Questions on a Nanobody Against a Gammaproteobacterial RNA Helicase

Target, RNA helicase from Gammaproteobacteria (possibly one domain of it): MDVKSLAAWMQLELEKQGCLYQDDVVDHAIKSCAEELLRENADGNQVIGRNTLDEFKKLNSETVVWVRPDKYWRFRVPEDEEGRDARG

Starting nanobody, the first working design, numbered sequentially along the chain: QVQLQESGGGLVQAGGSLRLSCAASGNVSSILITGWYRQAPGKERELVASIDLLDSTNYADSVKGRFTISRDNAKNTVYLQMNSLKPEDTAVYYCAAMLKGQGNVDPDNESNYNYWGQGTQVTVSS

Predicted starting complex, target first:
């Protein structure tokens, strides 16, 4: 599994479920023996690597937001603020 | 807005091969799944093959082992390689694109596809 295939998996999973939790992406990468695609954030937690996140952003342009408090992605709604971050 | 242009159809003898091409233009980054459908005279349109963002493929039982769907992302083109053709494969073949963000992603549901090509005739003579 490489960066592009993990990003494609993220897009497909989001399309199927309507939401995508970062913990589920991390779990998928571990189960696929692709831990090199993960990194440790400032709090010491495993998160997806920047290269994968950049590829994922290319697949969904401005249609997807990161919901920071709950650490998941979902499709944008009209009530969302500009940008890729949402409060909840 | 996505435009799809099929090519490669024609007349071929049974046992022969054809390769269909589906060139996509416009907002091609919005495509989630590309499918090939076919419609024989007097029959309903049916899924032949589909390909998603992971290059995961789906095939109708009647074409498994004979047809191969593939993608060239540099050319924004999806191919259908059709080998060991039979008279039963005679149909108009349509390329179709399913867009991101719809919530239903079943490749076998033709109502999920937002854009369709004009179709290309494949005729297999015995």
């Amino acid at each position: 599994m490489d960066v592009k295939s993990l990003a494609a998996w993220m897009q497909l999973e989001l399309e199927k479920q309507g939401c995508l939790y970062q913990d589920d992406v991390v779990d998928h990468a571990i189960k696929s023996c692709a831990e090199e695609l993960l990194r440790e954030n400032a709090d010491g937690n495993q998160v997806i690597g920047r290269n994968t996140l950049d590829e994922f952003k290319k697949l969904n342009s401005e249609t997807v937001v990161w919901v920071r408090p709950d650490k998941y992605w979902r499709f944008r709604v009209p009530e969302d603020e500009e940008g890729r971050d949402a409060r909840g | 807005q996505v435009q799809l242009q099929e090519s490669g159809g024609g007349l071929v003898q049974a046992g022969g091969s054809l390769r269909l091409s589906c060139a996509a233009s416009g907002n091609v980054s919005s495509i989630l799944i590309t499918g090939w459908y076919r419609q024989a005279p007097g029959k309903e349109r049916e899924l032949v093959a589909s390909i998603d963002l992971l290059d995961s493929t789906n095939y109708a039982d009647s074409v498994k082992g004979r047809f191969t769907i593939s993608r060239d992302n540099a050319k924004n083109t999806v191919y259908l390689q059709m080998n060991s053709l039979k008279p039963e494969d005679t149909a108009v073949y349509y390329c179709a694109a399913m867009l991101k963000g719809q919530g239903n992603v079943d490749p076998d549901n033709e109502s999920n596809y937002n854009y369709w090509g004009q179709g290309t005739q494949v005729t297999v003579s015995s």

Every structure and every outcome here is a computed prediction; none was measured in an assay.

Q: Trial 1 puts threonine in place of Ser29 (CDR1) and arginine in place of Leu53 (CDR2). In the binder, Ser29 only grazes the target's Leu59, while Leu53 rests on the target's Gln11 and Leu12. Statement: this pair of substitutions would impair recognition of the target. True?

A: True, recognition is predicted to be heavily impaired, and the working design stays as it was. The model offers no reliable placement, so the new contacts are unknown. A likely reason is that arginine brings a positive charge to a spot where leucine met the nonpolar Leu12.

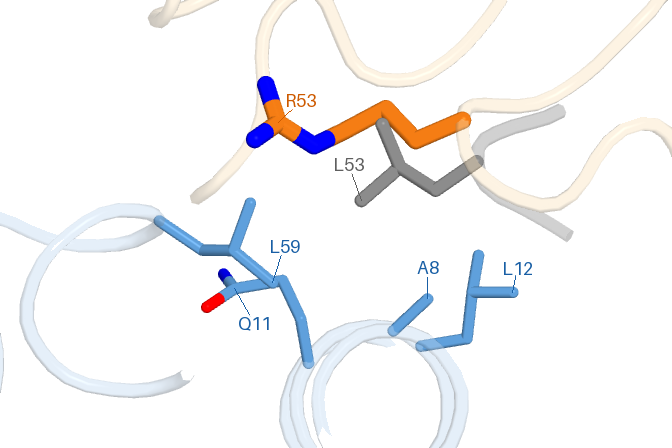
Arginine in place of Leu53, laid onto the earlier design's pose, near target residues Ala8, Gln11, Leu12 and Leu59; the old side chain is gray, the new one orange and the target's residues blue. In every panel, a dashed line is a polar contact in that particular model; the description keeps to bonds found in a majority of the models.

Q: Trial 2 makes four substitutions: methionine in place of Leu32 (CDR1), asparagine in place of Leu53, glycine in place of Leu54 (both CDR2) and glutamate in place of Gly101 (CDR3). Leu32 touches the target's Leu12 and Glu15; Leu53 touches Gln11 and Leu12; Leu54 sits among Ser5, Ala8, Trp9 and Leu12; Gly101 makes a backbone hydrogen bond to Glu15. Is binding better after these changes, or not?

A: Not. It is predicted to be much worse, and nothing is carried forward. The binder's position can't be modelled with confidence. Glycine has no side chain to fill the nonpolar place of Leu54, which probably hurts, though four changes came together.

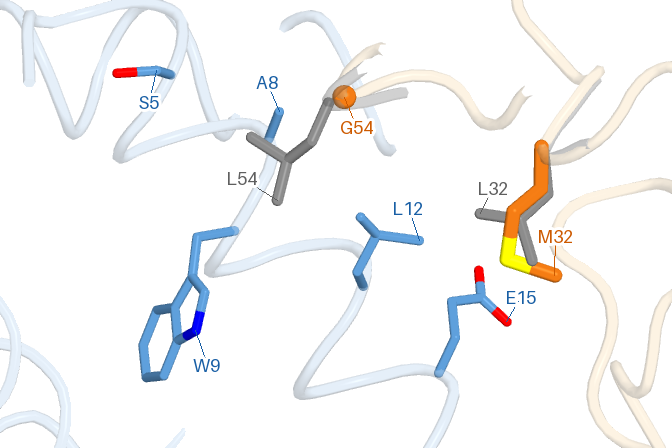
Glycine in place of Leu54 and methionine in place of Leu32, laid onto the earlier design's pose, near target residues Ser5, Ala8, Trp9, Leu12 and Glu15.

Q: Trial 3 puts leucine in place of Lys100 and glycine in place of Asn104, both in CDR3. Lys100 lies against the target's Gln11 and Glu15, and its side chain hydrogen-bonds to the backbone of Leu59. Asn104 has no steady contact. Is this variant worth pursuing for binding?

A: Yes, it is predicted to bind better, and both substitutions join the working design. Leu100 keeps only Gln11, but the backbones of residues 102 to 105 now all hydrogen-bond with Glu15, alongside that of Gly101. Leu53 loses Gln11. Perhaps glycine, lacking a side chain, lets the loop come closer; the trial doesn't separate the two changes.

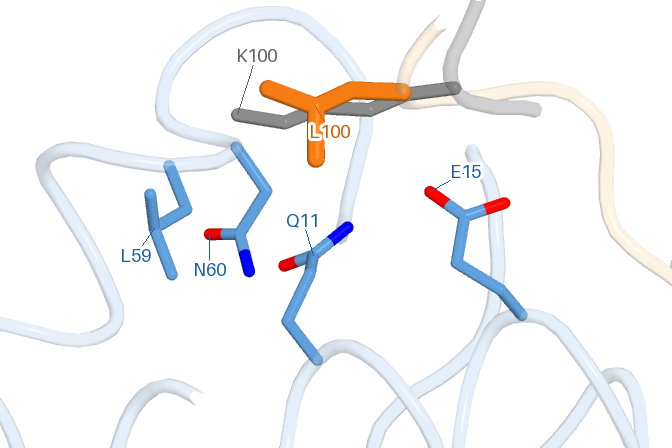
Leucine in place of Lys100, near target residues Gln11, Glu15, Leu59 and Asn60.

Q: Trial 4 puts phenylalanine in place of Leu32, tryptophan in place of Leu53, threonine in place of Leu100 and asparagine back in place of Gly104. Leu32 meets the target's Leu12 and Glu15, Leu53 lightly meets Ala8 and Leu12, Leu100 meets Gln11, and Gly104 shares a backbone-to-backbone hydrogen bond with Glu15. Is this variant a stronger binder?

A: No, it is predicted to be a far weaker binder, and the working design is unchanged. No trustworthy pose emerges. The two large aromatic rings may simply be too bulky for places that leucine filled.

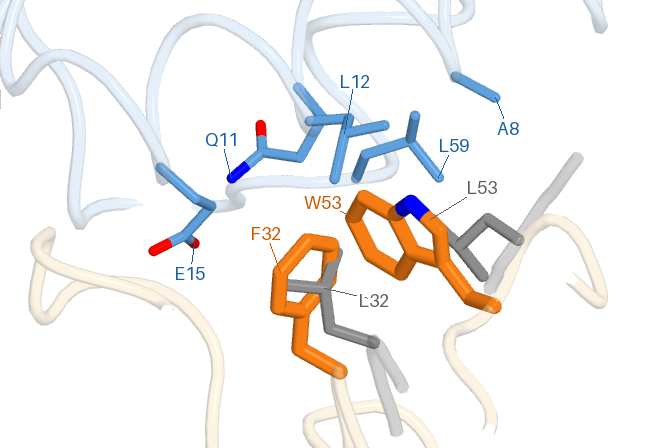
Phenylalanine in place of Leu32 and tryptophan in place of Leu53, near target residues Ala8, Gln11, Leu12, Glu15 and Leu59.

Q: Trial 5 puts tyrosine in place of Leu100 and alanine in place of Gly104. Leu100 touches the target's Gln11, and Gly104 has its backbone hydrogen bond with Glu15. Statement: these substitutions would impair recognition of the target. True?

A: True, recognition is predicted to be badly impaired; neither change is kept. The new contacts can't be read, as the modelled pose is uncertain. Both new side chains are larger than the old ones, so crowding is a fair guess.

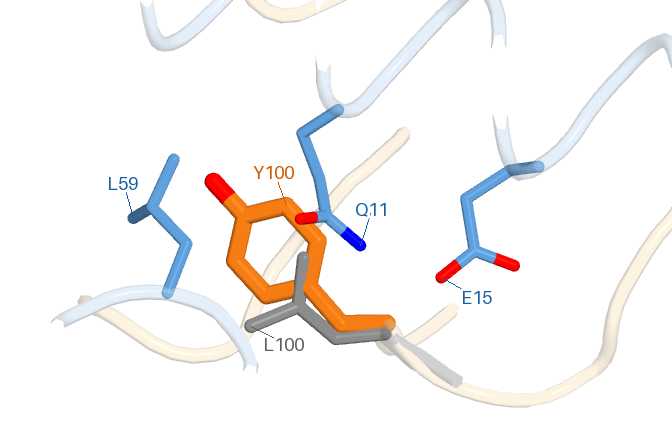
Tyrosine in place of Leu100, near target residues Gln11, Glu15 and Leu59.

Q: Trial 6 puts asparagine in place of Leu32, glutamate in place of Asp52 (CDR2), serine in place of Gly101 and leucine in place of Val105 (CDR3). Leu32 touches the target's Leu12 and Glu15, and Asp52 touches Leu12. Gly101 and Val105 each hydrogen-bond with Glu15 through the backbone, and Val105 also lies on Glu15 and Lys16. Is binding better after these changes, or not?

A: Not. It is predicted to be much worse, and the working design stands. The model settles on no dependable pose. Polar asparagine probably suits the neighborhood of Leu12 less well than leucine, but any of the four could be to blame.

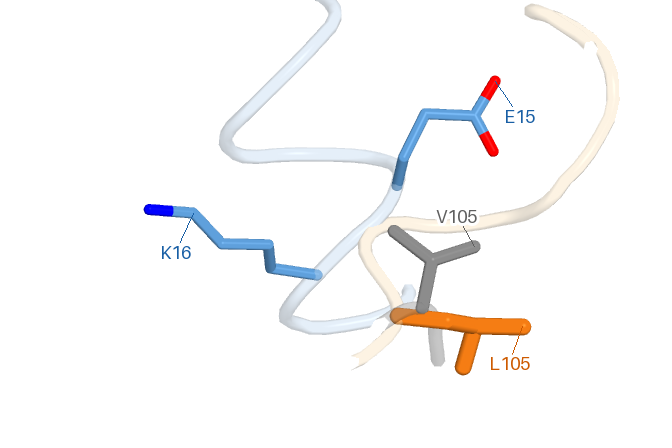
Leucine in place of Val105, laid onto the earlier design's pose, near target residues Glu15 and Lys16.

Q: Trial 7 changes four CDR3 residues that have no steady contact with the target: isoleucine in place of Met98, proline in place of Leu99, aspartate in place of Asn109 and lysine in place of Asn114. Is this variant worth pursuing for binding?

A: Yes, it is predicted to bind better, and all four substitutions are carried forward. None of the new residues gains a steady contact, so the contacts don't explain the result. Proline stiffens a backbone, so the loop's shape may matter, but that is only a guess.

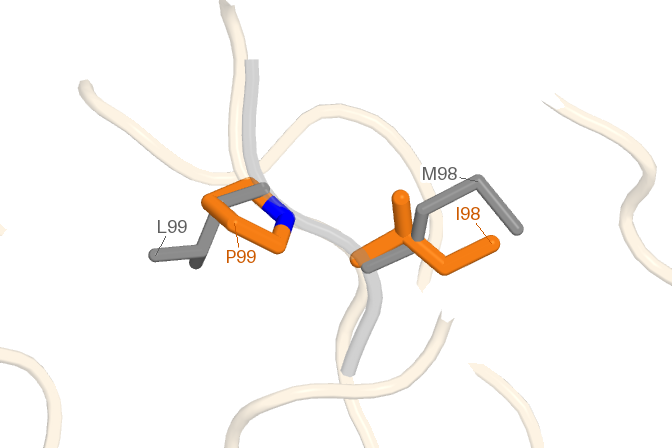
Isoleucine in place of Met98 and proline in place of Leu99, with no target residue close enough to be drawn.

Q: Trial 8 puts serine in place of Gly101 and phenylalanine in place of Val105. Gly101 makes its backbone hydrogen bond to the target's Glu15; Val105 does likewise and also lies against Glu15. Is this variant a stronger binder?

A: No, it is predicted to be a far weaker binder, and it is set aside. Ser101 actually gains contacts, with hydrogen bonds to Gln11 and Thr63 and packing against Thr63 and Phe75, and Phe105 covers Glu15 and Lys16. But the backbone hydrogen bonds of residues 102 to 105 with Glu15 vanish. Their loss likely outweighs the gains.

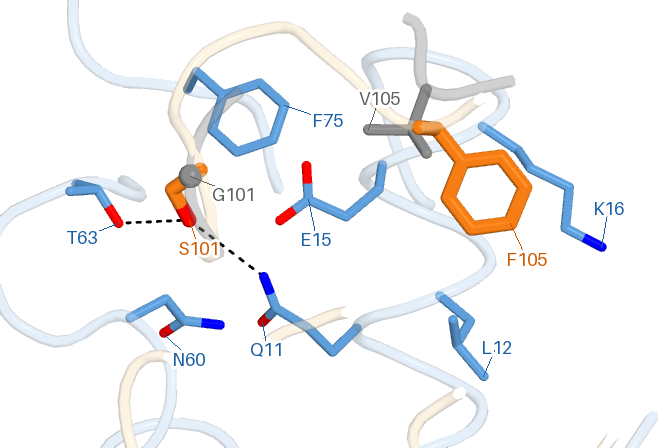
Serine in place of Gly101 and phenylalanine in place of Val105, near target residues including Gln11, Glu15, Lys16, Thr63 and Phe75.

Q: Trial 9 puts glycine in place of Leu54, asparagine in place of Gln102, serine in place of Gly103 and glycine in place of Val105. Leu54 nestles among the target's Ser5, Ala8, Trp9 and Leu12; the three CDR3 residues all hydrogen-bond with Glu15 through the backbone, and Val105 also packs there. Statement: these substitutions would impair recognition of the target. True?

A: True, recognition is predicted to be severely impaired, and the working design remains. Gly54 just grazes Ala8 and Leu12, and Gly105 just grazes Glu15 and Lys16. Ser103 adds a side-chain hydrogen bond to Glu15, and Asn102 reaches Phe75. Losing two nonpolar side chains probably costs more than these additions return.

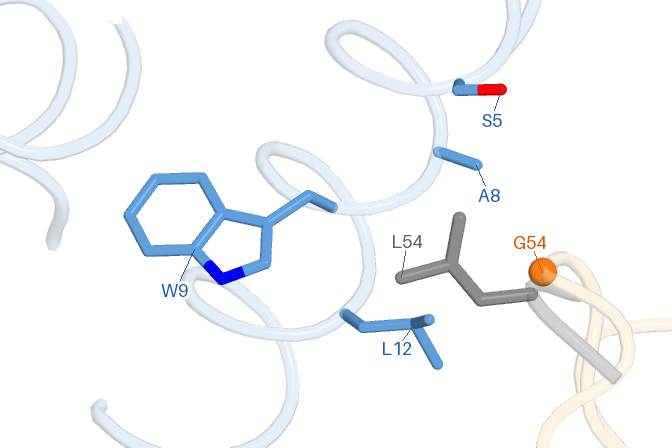
Glycine in place of Leu54, near target residues Ser5, Ala8, Trp9 and Leu12.

Q: Trial 10 puts glutamate in place of Asp52, isoleucine in place of Leu54, serine in place of Gly103 and aspartate in place of Val105. Asp52 touches the target's Leu12, Leu54 fills its nonpolar site, and Gly103 and Val105 hold Glu15. Is binding better after these changes, or not?

A: Not. It is predicted to be much worse, and no change is kept. The pose is too uncertain to show new contacts. Aspartate at 105 would place a negative charge near the target's negative Glu15, a plausible source of repulsion.

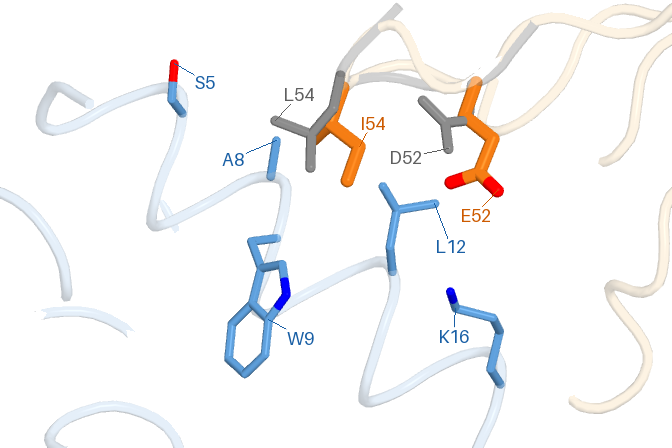
Isoleucine in place of Leu54 and glutamate in place of Asp52, laid onto the earlier design's pose, near target residues Ser5, Ala8, Trp9, Leu12 and Lys16.

Q: Trial 11 puts methionine in place of Leu100 and alanine in place of Gly103. Leu100 touches the target's Gln11, and Gly103 makes a backbone hydrogen bond to Glu15. Is this variant worth pursuing for binding?

A: No, it is predicted to bind far worse, so the working design holds. Met100 touches both Gln11 and Leu59, and Ala103 meets Phe75 but gives up the hydrogen bond to Glu15. That loss may be what hurts, though the effects of the two changes can't be told apart.

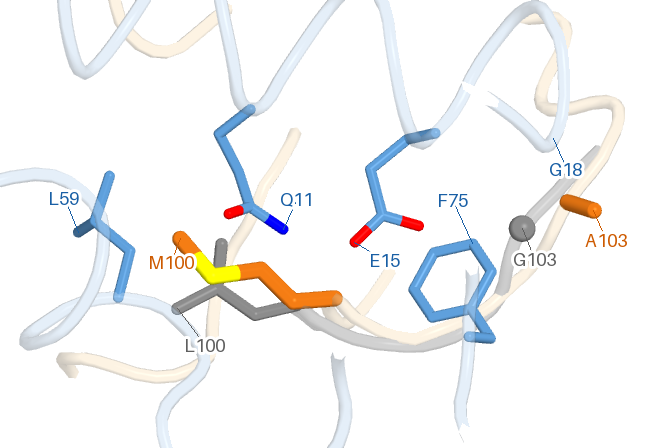
Methionine in place of Leu100 and alanine in place of Gly103, near target residues Gln11, Glu15, Gly18, Leu59 and Phe75.

Q: Trial 12 puts tyrosine in place of Asp52 and phenylalanine in place of Leu54. Asp52 touches the target's Leu12, and Leu54 touches Ser5, Ala8, Trp9 and Leu12. Is this variant a stronger binder?

A: No, it is predicted to be a much weaker binder, and it is dropped. The model finds no pose to rely on. Two neighboring aromatic rings probably take more room than this site offers.

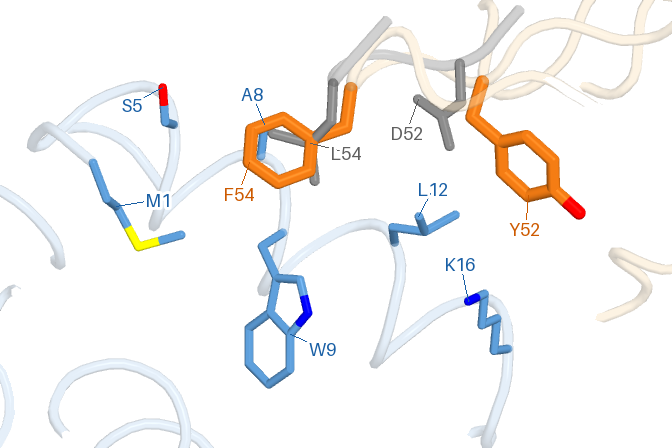
Phenylalanine in place of Leu54 and tyrosine in place of Asp52, near target residues Met1, Ser5, Ala8, Trp9, Leu12 and Lys16.

Q: Trial 13 puts leucine in place of Val105 and valine in place of Pro107, both in CDR3. Val105 hydrogen-bonds with the target's Glu15 through its backbone and packs against it; Pro107 has no steady contact. Statement: these substitutions would impair recognition of the target. True?

A: Not true; recognition is predicted to improve, and both changes enter the working design. Leu105 keeps its hold on Glu15 and also covers Lys16, while Val107 still touches nothing steadily. Leucine's larger nonpolar side chain probably helps, though Val107 could contribute. Leucine at 105 also appeared in trial 6, in other company and with the opposite outcome.

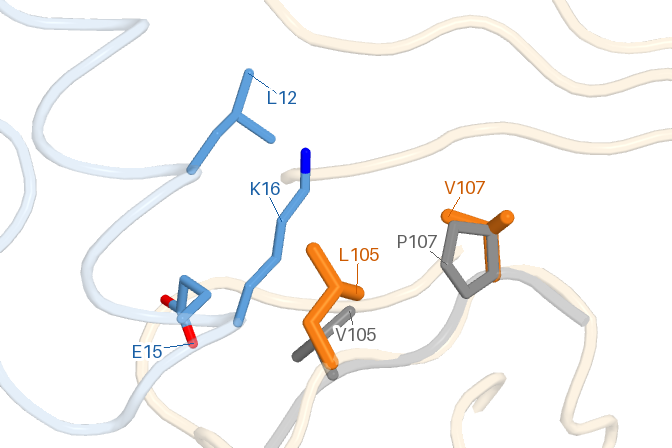
Leucine in place of Val105 and valine in place of Pro107, near target residues Leu12, Glu15 and Lys16.

Q: Trial 14 puts valine in place of Gly104 and isoleucine in place of Leu105. Both old residues hydrogen-bond with the target's Glu15 through the backbone, and Leu105 also packs on Glu15 and Lys16. Is binding better after these changes, or not?

A: Not. It is predicted to be far worse, and the working design is kept. Val104 makes only slight contacts, Ile105 loses Lys16, and Leu100 loses Leu59. The backbone hydrogen bonds of residues 102, 103 and 104 disappear too. Valine's added bulk probably disturbs the loop.

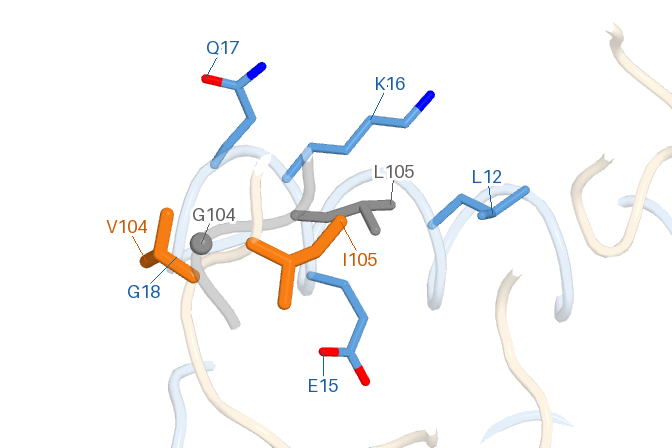
Isoleucine in place of Leu105 and valine in place of Gly104, near target residues Leu12, Glu15, Lys16, Gln17 and Gly18.

Q: Trial 15 puts glutamine in place of Leu53, tyrosine in place of Leu100, arginine in place of Gly104 and phenylalanine in place of Leu105. Leu53 touches the target's Ala8, Leu100 touches Gln11 and Leu59, and Gly104 and Leu105 hold Glu15, with Leu105 also on Lys16. Is this variant worth pursuing for binding?

A: No, it is predicted to bind much worse, and nothing is adopted. Its pose can't be trusted. Three larger side chains in one short stretch of CDR3 probably crowd the loop.

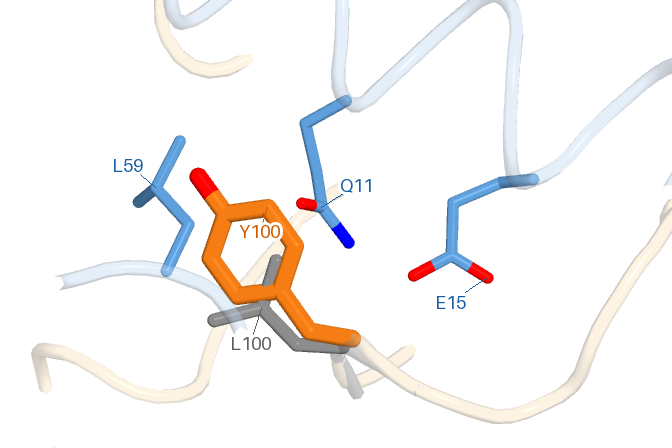
Tyrosine in place of Leu100, laid onto the earlier design's pose, near target residues Gln11, Glu15 and Leu59.

Q: Trial 16 puts serine in place of Asp55 (CDR2), arginine in place of Leu100, isoleucine in place of Leu105 and asparagine back in place of Lys114. Leu100 touches the target's Gln11 and Leu59, and Leu105 holds Glu15 and Lys16. Asp55 and Lys114 have no steady contact. Is this variant a stronger binder?

A: No, it is predicted to be a far weaker binder, and the working design stays. Arg100 hydrogen-bonds to the backbone of Leu59 and packs on it, but leaves Gln11. Ile105 keeps its predecessor's contacts. The lost Gln11 contact may matter, but the contacts explain only part of so large a drop.

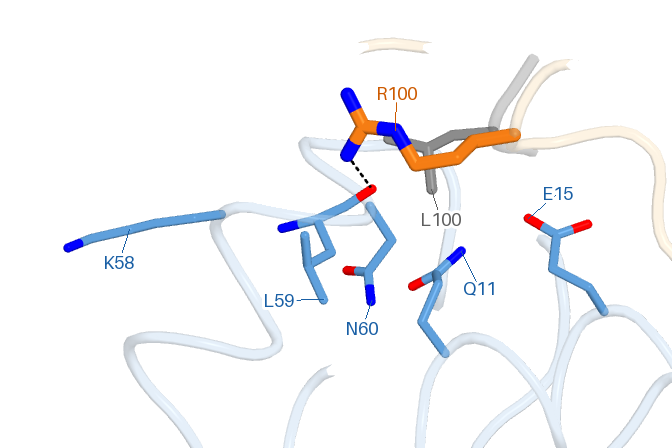
Arginine in place of Leu100, near target residues Gln11, Glu15, Lys58, Leu59 and Asn60.

The best design overall is the one from trial 13, which also carries the substitutions kept from trials 3 and 7. It is predicted to bind far better than the starting nanobody.

Final design: QVQLQESGGGLVQAGGSLRLSCAASGNVSSILITGWYRQAPGKERELVASIDLLDSTNYADSVKGRFTISRDNAKNTVYLQMNSLKPEDTAVYYCAAIPLGQGGLDVDDESNYKYWGQGTQVTVSS

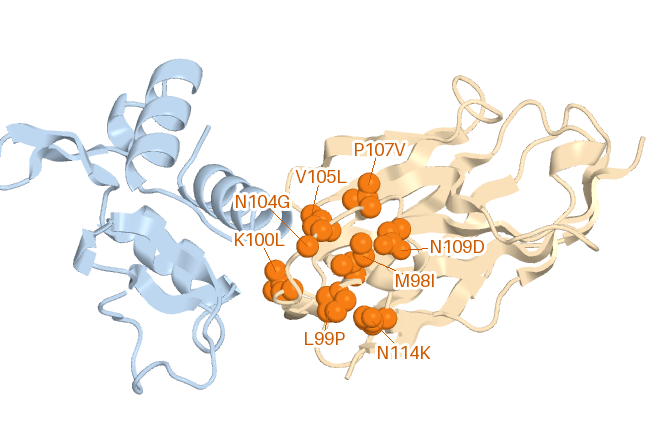
The whole final complex, with the target pale blue, the binder pale orange, and the side chains that differ from the start shown as orange spheres.

What does this target want from a binder? The predictions favor a CDR3 loop that lines its backbone along the target's Glu15, with glycine at 101, 103 and 104. Every larger residue tried at those three places came with a worse prediction, including the asparagine that began at 104. They also favor medium-sized nonpolar side chains: leucine at 54 among Ser5, Ala8, Trp9 and Leu12; leucine at 32 by Leu12 and Glu15; leucine at 100 by Gln11 and Leu59; and leucine at 105 over Glu15 and Lys16. Leucine at 53 and aspartate at 52 sit beside this patch, and no replacement tried there came out ahead.

What is best avoided is bulky aromatic rings at these leucine positions, glycine at 54, and added negative charge close to Glu15. More contacts alone are no guarantee, as serine at 101 shows. Residues that touch nothing can still matter, as the four changes of trial 7 suggest. Every trial changed at least two residues at once, so these are leanings for each position, not isolated effects.